Q: What surface does the binder cover on its target, an abasic site processing protein from Actinomycetes?

A: It covers a helix near the target's N-terminus, where hydrophobic side chains sit among acidic ones, along with neighboring strands, loops and short helices rich in charged residues.

Q: Here is the target: MCGRFAMNKETDDLILEFVARGGDPQQWRPSYSVAPTDSAPIIRERMHTSEGETDSGADEGADAAQGSGAEAIRELELAAWGLKPAWAKPGGPAPINARLESVATNGMFRSAFASHRCIVPMTGYYEWQQQADGKQPYFIHADTDLLAAAGLYSARRVNDEWKVTFTIITREARDASGDVHERMPVFLTPDLWDRWLDPTPIAAKDAALAALDRSSLAVARSITTYPVARAVNNSRTLDPADPTLIAPVSLPL

And here is the starting design, a 93-residue minibinder: MTPEERRLSELVDRFIERARRTRDELLRAQISEESVELVARMLARRGYTVRKKPVRPEQDRYTLFVAVNRELGEAVYVERRNGKYFIRYLPLR

In silico complex, binder last:
Amino acid sequence: MCGRFAMNKETDDLILEFVARGGDPQQWRPSYSVAPTDSAPIIRERMHTSEGETDSGADEGADAAQGSGAEAIRELELAAWGLKPAWAKPGGPAPINARLESVATNGMFRSAFASHRCIVPMTGYYEWQQQADGKQPYFIHADTDLLAAAGLYSARRVNDEWKVTFTIITREARDASGDVHERMPVFLTPDLWDRWLDPTPIAAKDAALAALDRSSLAVARSITTYPVARAVNNSRTLDPADPTLIAPVSLPL
Amino acid sequence: MTPEERRLSELVDRFIERARRTRDELLRAQISEESVELVARMLARRGYTVRKKPVRPEQDRYTLFVAVNRELGEAVYVERRNGKYFIRYLPLR
Repeated sequence: MCGRFAMNKETDDLILEFVARGGDPQQWRPSYSVAPTDSAPIIRERMHTSEGETDSGADEGADAAQGSGAEAIRELELAAWGLKPAWAKPGGPAPINARLESVATNGMFRSAFASHRCIVPMTGYYEWQQQADGKQPYFIHADTDLLAAAGLYSARRVNDEWKVTFTIITREARDASGDVHERMPVFLTPDLWDRWLDPTPIAAKDAALAALDRSSLAVARSITTYPVARAVNNSRTLDPADPTLIAPVSLPL
Repeated sequence: MTPEERRLSELVDRFIERARRTRDELLRAQISEESVELVARMLARRGYTVRKKPVRPEQDRYTLFVAVNRELGEAVYVERRNGKYFIRYLPLR
């Protein structure tokens, strides 16, 4: 189960990387340990309308949005890890992963797969291997600065506030990730970001699943892994701001 | 500079001034496809660092470039949306 990741980028870096709006630097600090129930930045798109009576003003010609007035706007937002659908009862499950193999048909996920897709940016993620003297963590990352995991989100109203939650889509691990653990996040190549984030309901589910499969395999080929210190094992005692959490270590022969 | 280039330069300046003043992230100004490269060069001359993005003509929406000025805490980008090209604004921290 993919249950821990690092996201060490500042808000401005994410805004520029994804060409996304929003974000409050006072709300997000780089973290080397994002665990279930923690909040983390996600990228999503929603339909927005222009201000009613005022035109854009800077356009070369008439630009009044006819009839719809709406456009999809990409936003950076903090969301809690553990999907809670709006229809779910209190105290129900809050899954942190959704399996690609069933995501389009599973009753927990199929509605969000159709219309509530997001990107979960990460520096890399952790997985553990059992060894003779305990669990050995590995950091799993790509040569690029950033991985973009395919996610699903839900927004629900709690005590007159909107609360956004997310889950990460996973698949059978391949290449270097498969040497560490059996599952990996479905990572997106940048050419898929716009289509994946499009809030229009997916009509062709098989084409979307095939694109996710191809993208995740392409990214998996660029992934490398290395062991890190066991300090990362206890998410409650570590300092999530400590950059040495992703520093490589040497293992005994 | 041609009269068309002067008009485009003035449009760019007016757009940035208004976007900076209002911080309205929905603000946009339409430009022609042939103006995209010229706008990128105009922004570079104004001190922005231009980062080009891959062209994706099969998609309804994509970004062609982002021009960043971290000293001013802002970026300006050009997107293609449904066959049209727009200058947009991103405030930074």

What is the evidence for each outcome?

A: Every structure and outcome comes from computational prediction, with nothing measured in a lab. Each trial is compared with the parent, meaning the best design so far.

Q: Trial 1 is L90Y. The binder's L90, on its fourth strand, packs against target I15, V19 and R21. What's the predicted binding verdict?

A: Strongly unfavorable: much weaker predicted binding. The variant finds no reliable placement on the target, so its contacts are unknown. Tyrosine may be too bulky or polar for the space leucine fills.

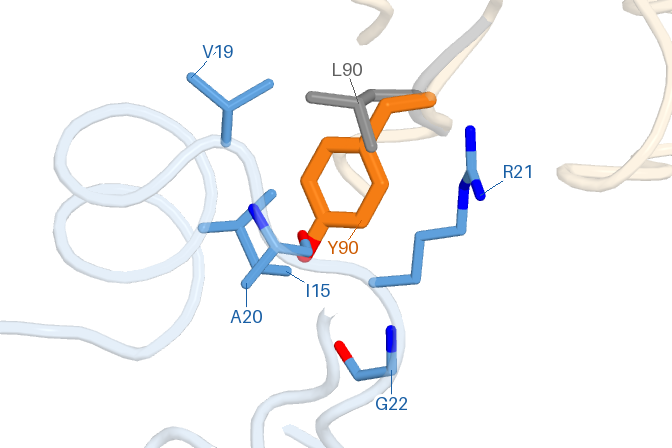
L90Y laid onto the parent's pose near target I15, V19 and R21, with the old side chain gray, the new one orange and target residues blue. The close-ups each come from a single predicted structure, whose polar contacts are dashed; the discussion ignores those that don't recur across predictions.

Q: Trial 2 is L92F, in the binder's tail, where leucine rests on target D12, I15 and L16. Should we expect a downgrade from the parent?

A: No, essentially a lateral move. Phenylalanine covers the same residues, though binder L90 loses target R21 and binder R93 loses its hydrogen bond to target D12. This spot seems to accept either hydrophobic shape. The parent stays.

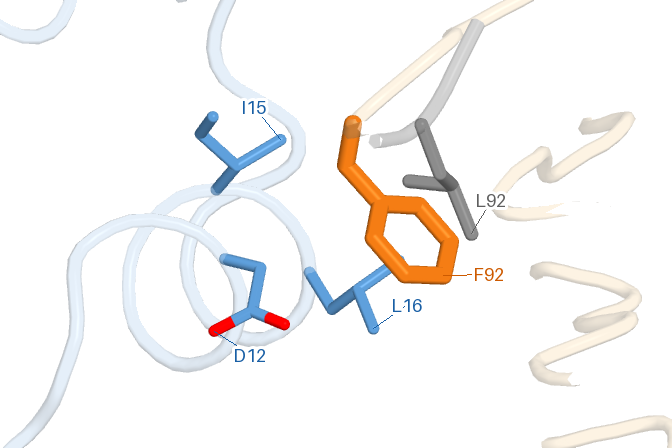
L92F beside target D12, I15 and L16.

Q: Trial 3 is R93W. The binder's terminal arginine hydrogen-bonds through its backbone to target D12, and also to the backbone of target G22. Does the variant gain or lose predicted affinity?

A: It loses predicted affinity. Tryptophan makes no lasting contact, and a new salt bridge from binder R70 to target D12 does not compensate. This end probably suits a flexible, polar side chain better than a large ring.

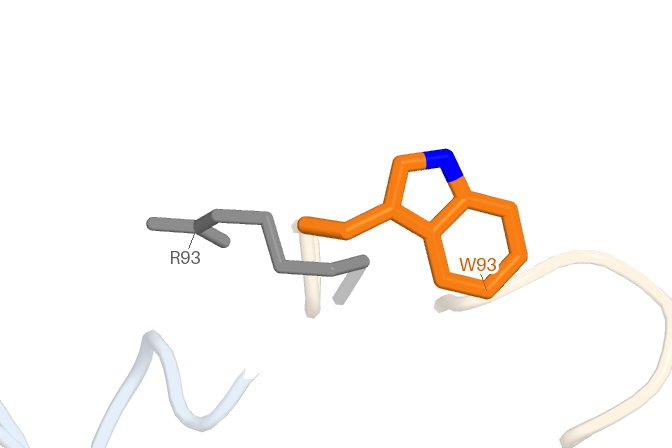
R93W with the old binder laid onto the new pose, and no target residue near enough to draw.

Q: Trial 4 is V66I, on the binder's second strand, where valine touches target V19. What's the verdict on modelled binding?

A: Indifferent: no real change. Isoleucine reaches target L16 as well as V19, and binder L27 meets target E53. The extra methylene apparently fits without adding much, so valine stays.

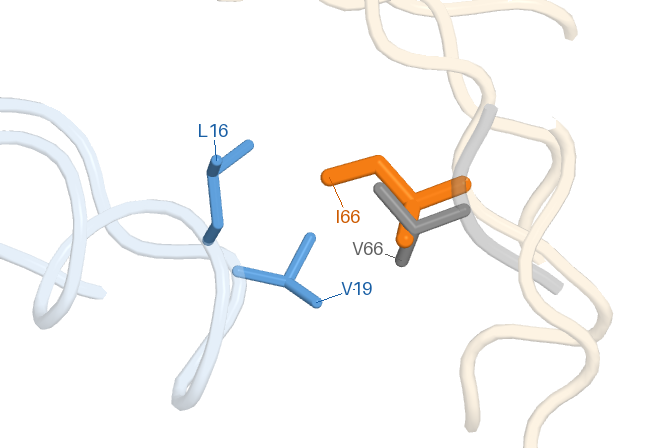
V66I next to target L16 and V19.

Q: Trial 5 is Y77F. This tyrosine, on the binder's third strand, also leans on target V19. Is the variant a predicted downgrade?

A: Yes, a large one. Phenylalanine still touches target V19, but the binder shifts. Binder L92 loses target L16, and binder R81 loses the backbone of target A72, while binder L26 and K53 pick up contacts. The missing hydroxyl may help hold the arrangement together, though it has no evident hydrogen-bond partner on the target.

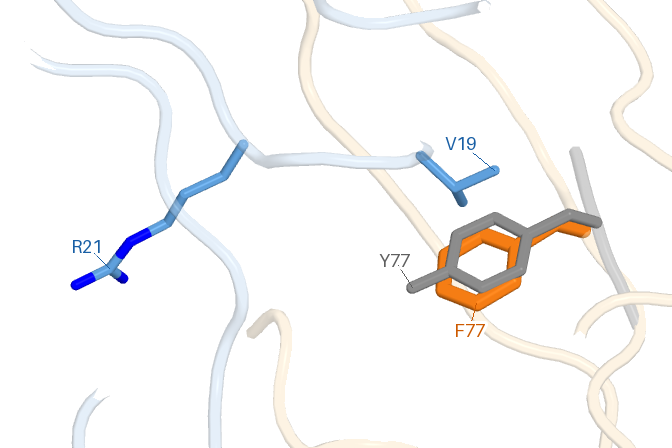
Y77F near target V19 and R21.

Q: Trial 6 is L90E, replacing the binder leucine that lies against target I15, V19 and R21. Is affinity expected to rise or fall?

A: It is expected to fall. Glutamate trades that packing for a hydrogen bond to the backbone of target G22. The binder moves, gaining some loop contacts but losing the salt bridge from its R28 to target E71. Taken with L90Y, this suggests the site needs a nonpolar side chain of about leucine's size.

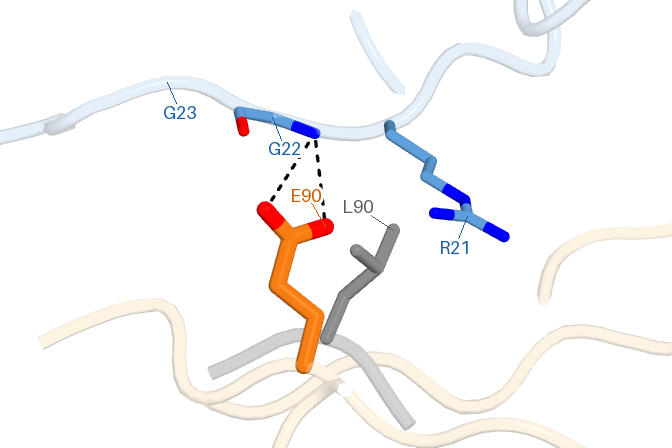
L90E near target R21, G22 and G23, with the old binder laid onto the new pose.

Q: Trial 7 is A29F, in a binder loop where alanine only grazes target A58. How does predicted binding fare?

A: There is no real change. The ring settles against target D55, and binder R93 loses its hydrogen bond to target D12. An acidic loop probably offers a phenyl ring little, and the edit is dropped.

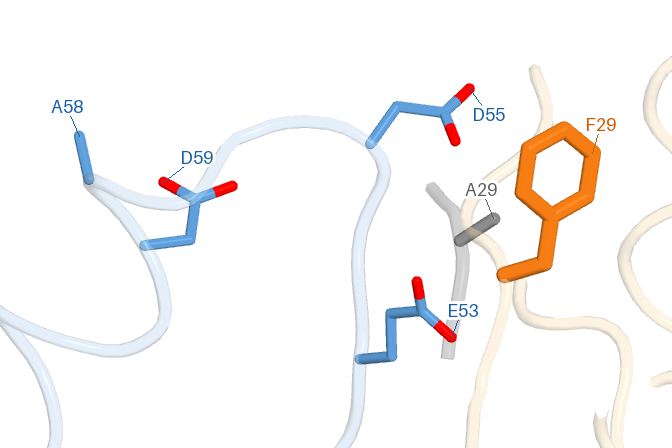
A29F among target E53, D55, A58 and D59.

Q: Trial 8 is R81T. On the binder's third strand, R81 packs and forms a salt bridge with target E71, and hydrogen-bonds to the backbone of target A72. Do the predictions call this a downgrade?

A: Yes, a downgrade. Threonine holds none of those contacts, presumably because it has neither the reach nor the positive charge.

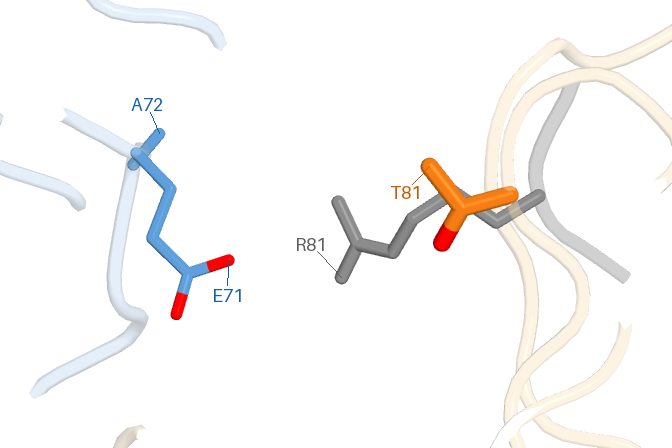
R81T by target E71 and A72.

Q: Trial 9 is R18D, on the binder's first helix, where arginine brushes the target loop from T54 to G57. Does it gain or lose computed affinity?

A: Neither; computed affinity is about unchanged. Aspartate has no stable partner. Binder L26 gains target H48, while binder R93 loses its bond to target D12. Since reversing the charge does so little, this arginine probably contributes little directly. The parent is still the starting design.

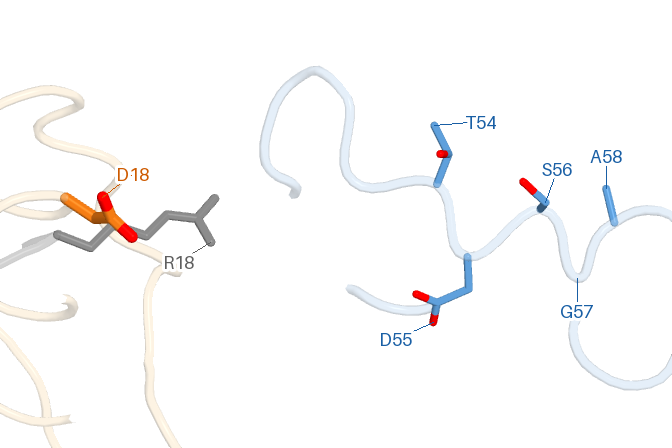
R18D near the target loop from T54 to A58.

Q: Trial 10 is R18K, replacing that same arginine at the edge of target T54 to G57. What's the predicted verdict?

A: Favorable: stronger predicted binding, and R18K enters the parent. Lysine has no persistent contact itself, but the pose changes. Binder E25 hydrogen-bonds to target H48 while nearing the like-charged target E75, and binder L26 packs on target T49. Binder R81 loses its salt bridge and hydrogen bond. The benefit may come from this repositioning, though the contacts don't show why lysine causes it.

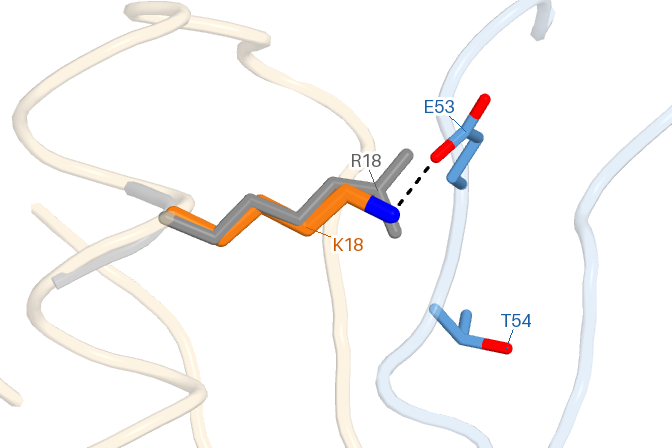
R18K near target E53 and T54, with the old binder laid onto the new pose.

Q: Trial 11 is R56Y, in a binder loop where arginine lies against target D191. Should it be considered a predicted downgrade from the R18K parent?

A: No, an upgrade, and it is carried forward. Tyrosine packs on target P190 as well as D191. Binder R61 adds a salt bridge to target D194, and binder R81 regains its bridge to target E71. Aromatic rings pair well with proline, which may steady this edge of the interface.

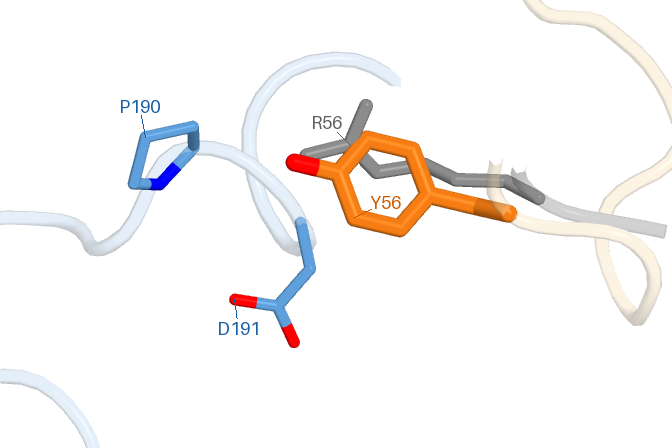
R56Y against target P190 and D191.

Q: Trial 12 is R61K. On the binder's second strand, R61 bridges to target E45 and D194, close to the like-charged target R74. Does modelled affinity go up or down?

A: It goes down. Lysine loses both salt bridges yet remains near target R74, and binder R23 and P91 lose their hold on target R21. Charge alone seems insufficient here; arginine's longer reach and broad guanidinium group probably let it engage the acids.

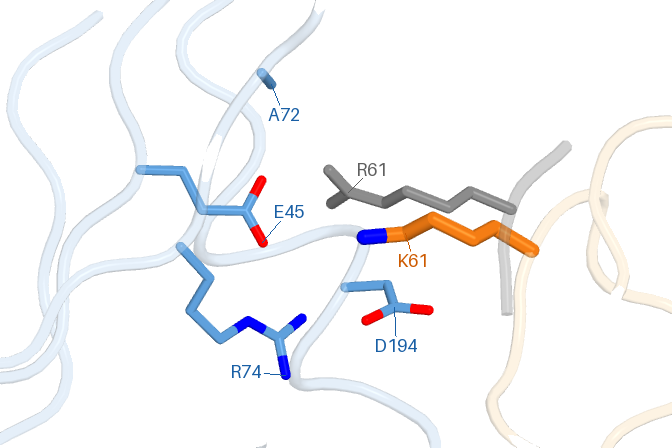
R61K among target E45, A72, R74 and D194.

Q: Trial 13 is V68S, on the binder's second strand, where valine contacts target L16. What's the computed verdict on binding?

A: Favorable: stronger computed binding, so V68S joins R18K/R56Y in the parent. Serine still touches target L16, and binder A29 now packs on target A62. A smaller side chain might let the surfaces settle together, but the contacts offer little explanation.

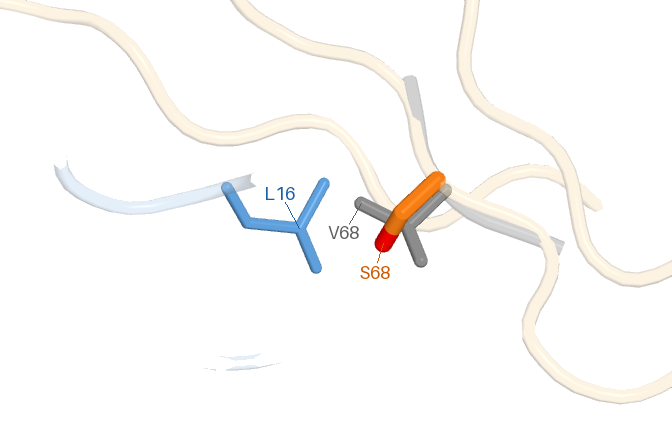
V68S beside target L16.

Q: Trial 14 is K18F. The binder's lysine now just skims target D55 and D63. Should we expect a downgrade?

A: No, essentially a lateral move, and lysine stays. Phenylalanine finds no consistent partner. Contacts with target R21 reshuffle, and binder A29 leaves target A62. With a ring doing about as well as lysine, the earlier improvement is hard to attribute to positive charge.

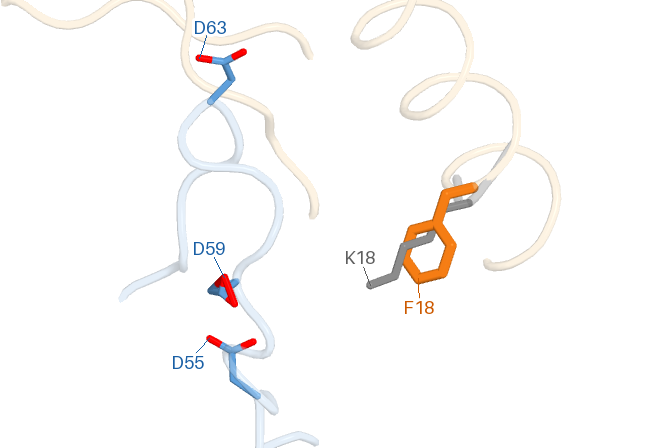
K18F near target D55, D59 and D63.

Q: Trial 15 is R51E, on the binder's first strand, where arginine makes only glancing contact with target E17. Is predicted affinity gained or lost?

A: Neither; predicted affinity is essentially unchanged, and the edit is not kept. Glutamate makes no sustained contact, so the position is probably too peripheral for its charge to matter.

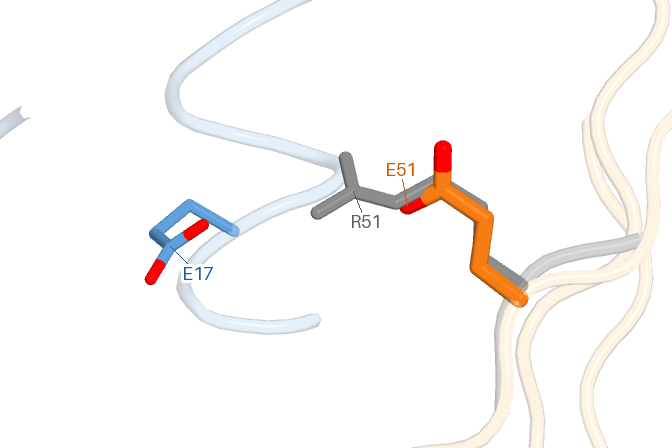
R51E near target E17.

Q: Which design is best overall?

A: It is R18K/R56Y/V68S, which has a confidently modelled interface and is predicted to bind far better than the start.

Its sequence is: MTPEERRLSELVDRFIEKARRTRDELLRAQISEESVELVARMLARRGYTVRKKPVYPEQDRYTLFVASNRELGEAVYVERRNGKYFIRYLPLR

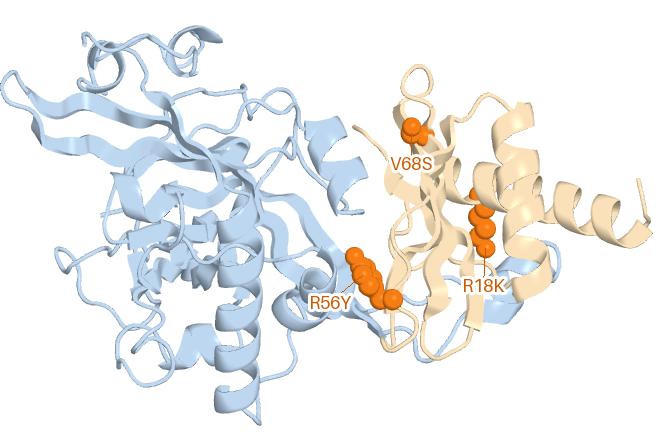
The final complex, with the target pale blue, the binder pale orange and the side chains that differ from the start as orange spheres.

Q: What does this target want from a binder?

A: The predictions favor close packing over target I15, L16 and V19. That means leucine at binder 90, tyrosine with its hydroxyl at 77, and a hydrophobic residue at 92, where leucine and phenylalanine both serve. Valine or isoleucine suits binder 66, while serine does better than valine at 68.

Around that patch, they favor arginines facing acids: binder R61 toward target E45, and binder R81 toward target E71. Binder R70 and R88 form similar bridges, though neither is tested. Tyrosine at binder 56 suits target P190, and lysine at binder 18 is favored over arginine for reasons that remain unclear.

The predictions argue against tyrosine or glutamate at binder 90, phenylalanine at 77, shorter side chains at 61 and 81, and tryptophan at 93. Adding a ring or reversing a charge at the fringe, as at binder 29 and 51, makes little predicted difference.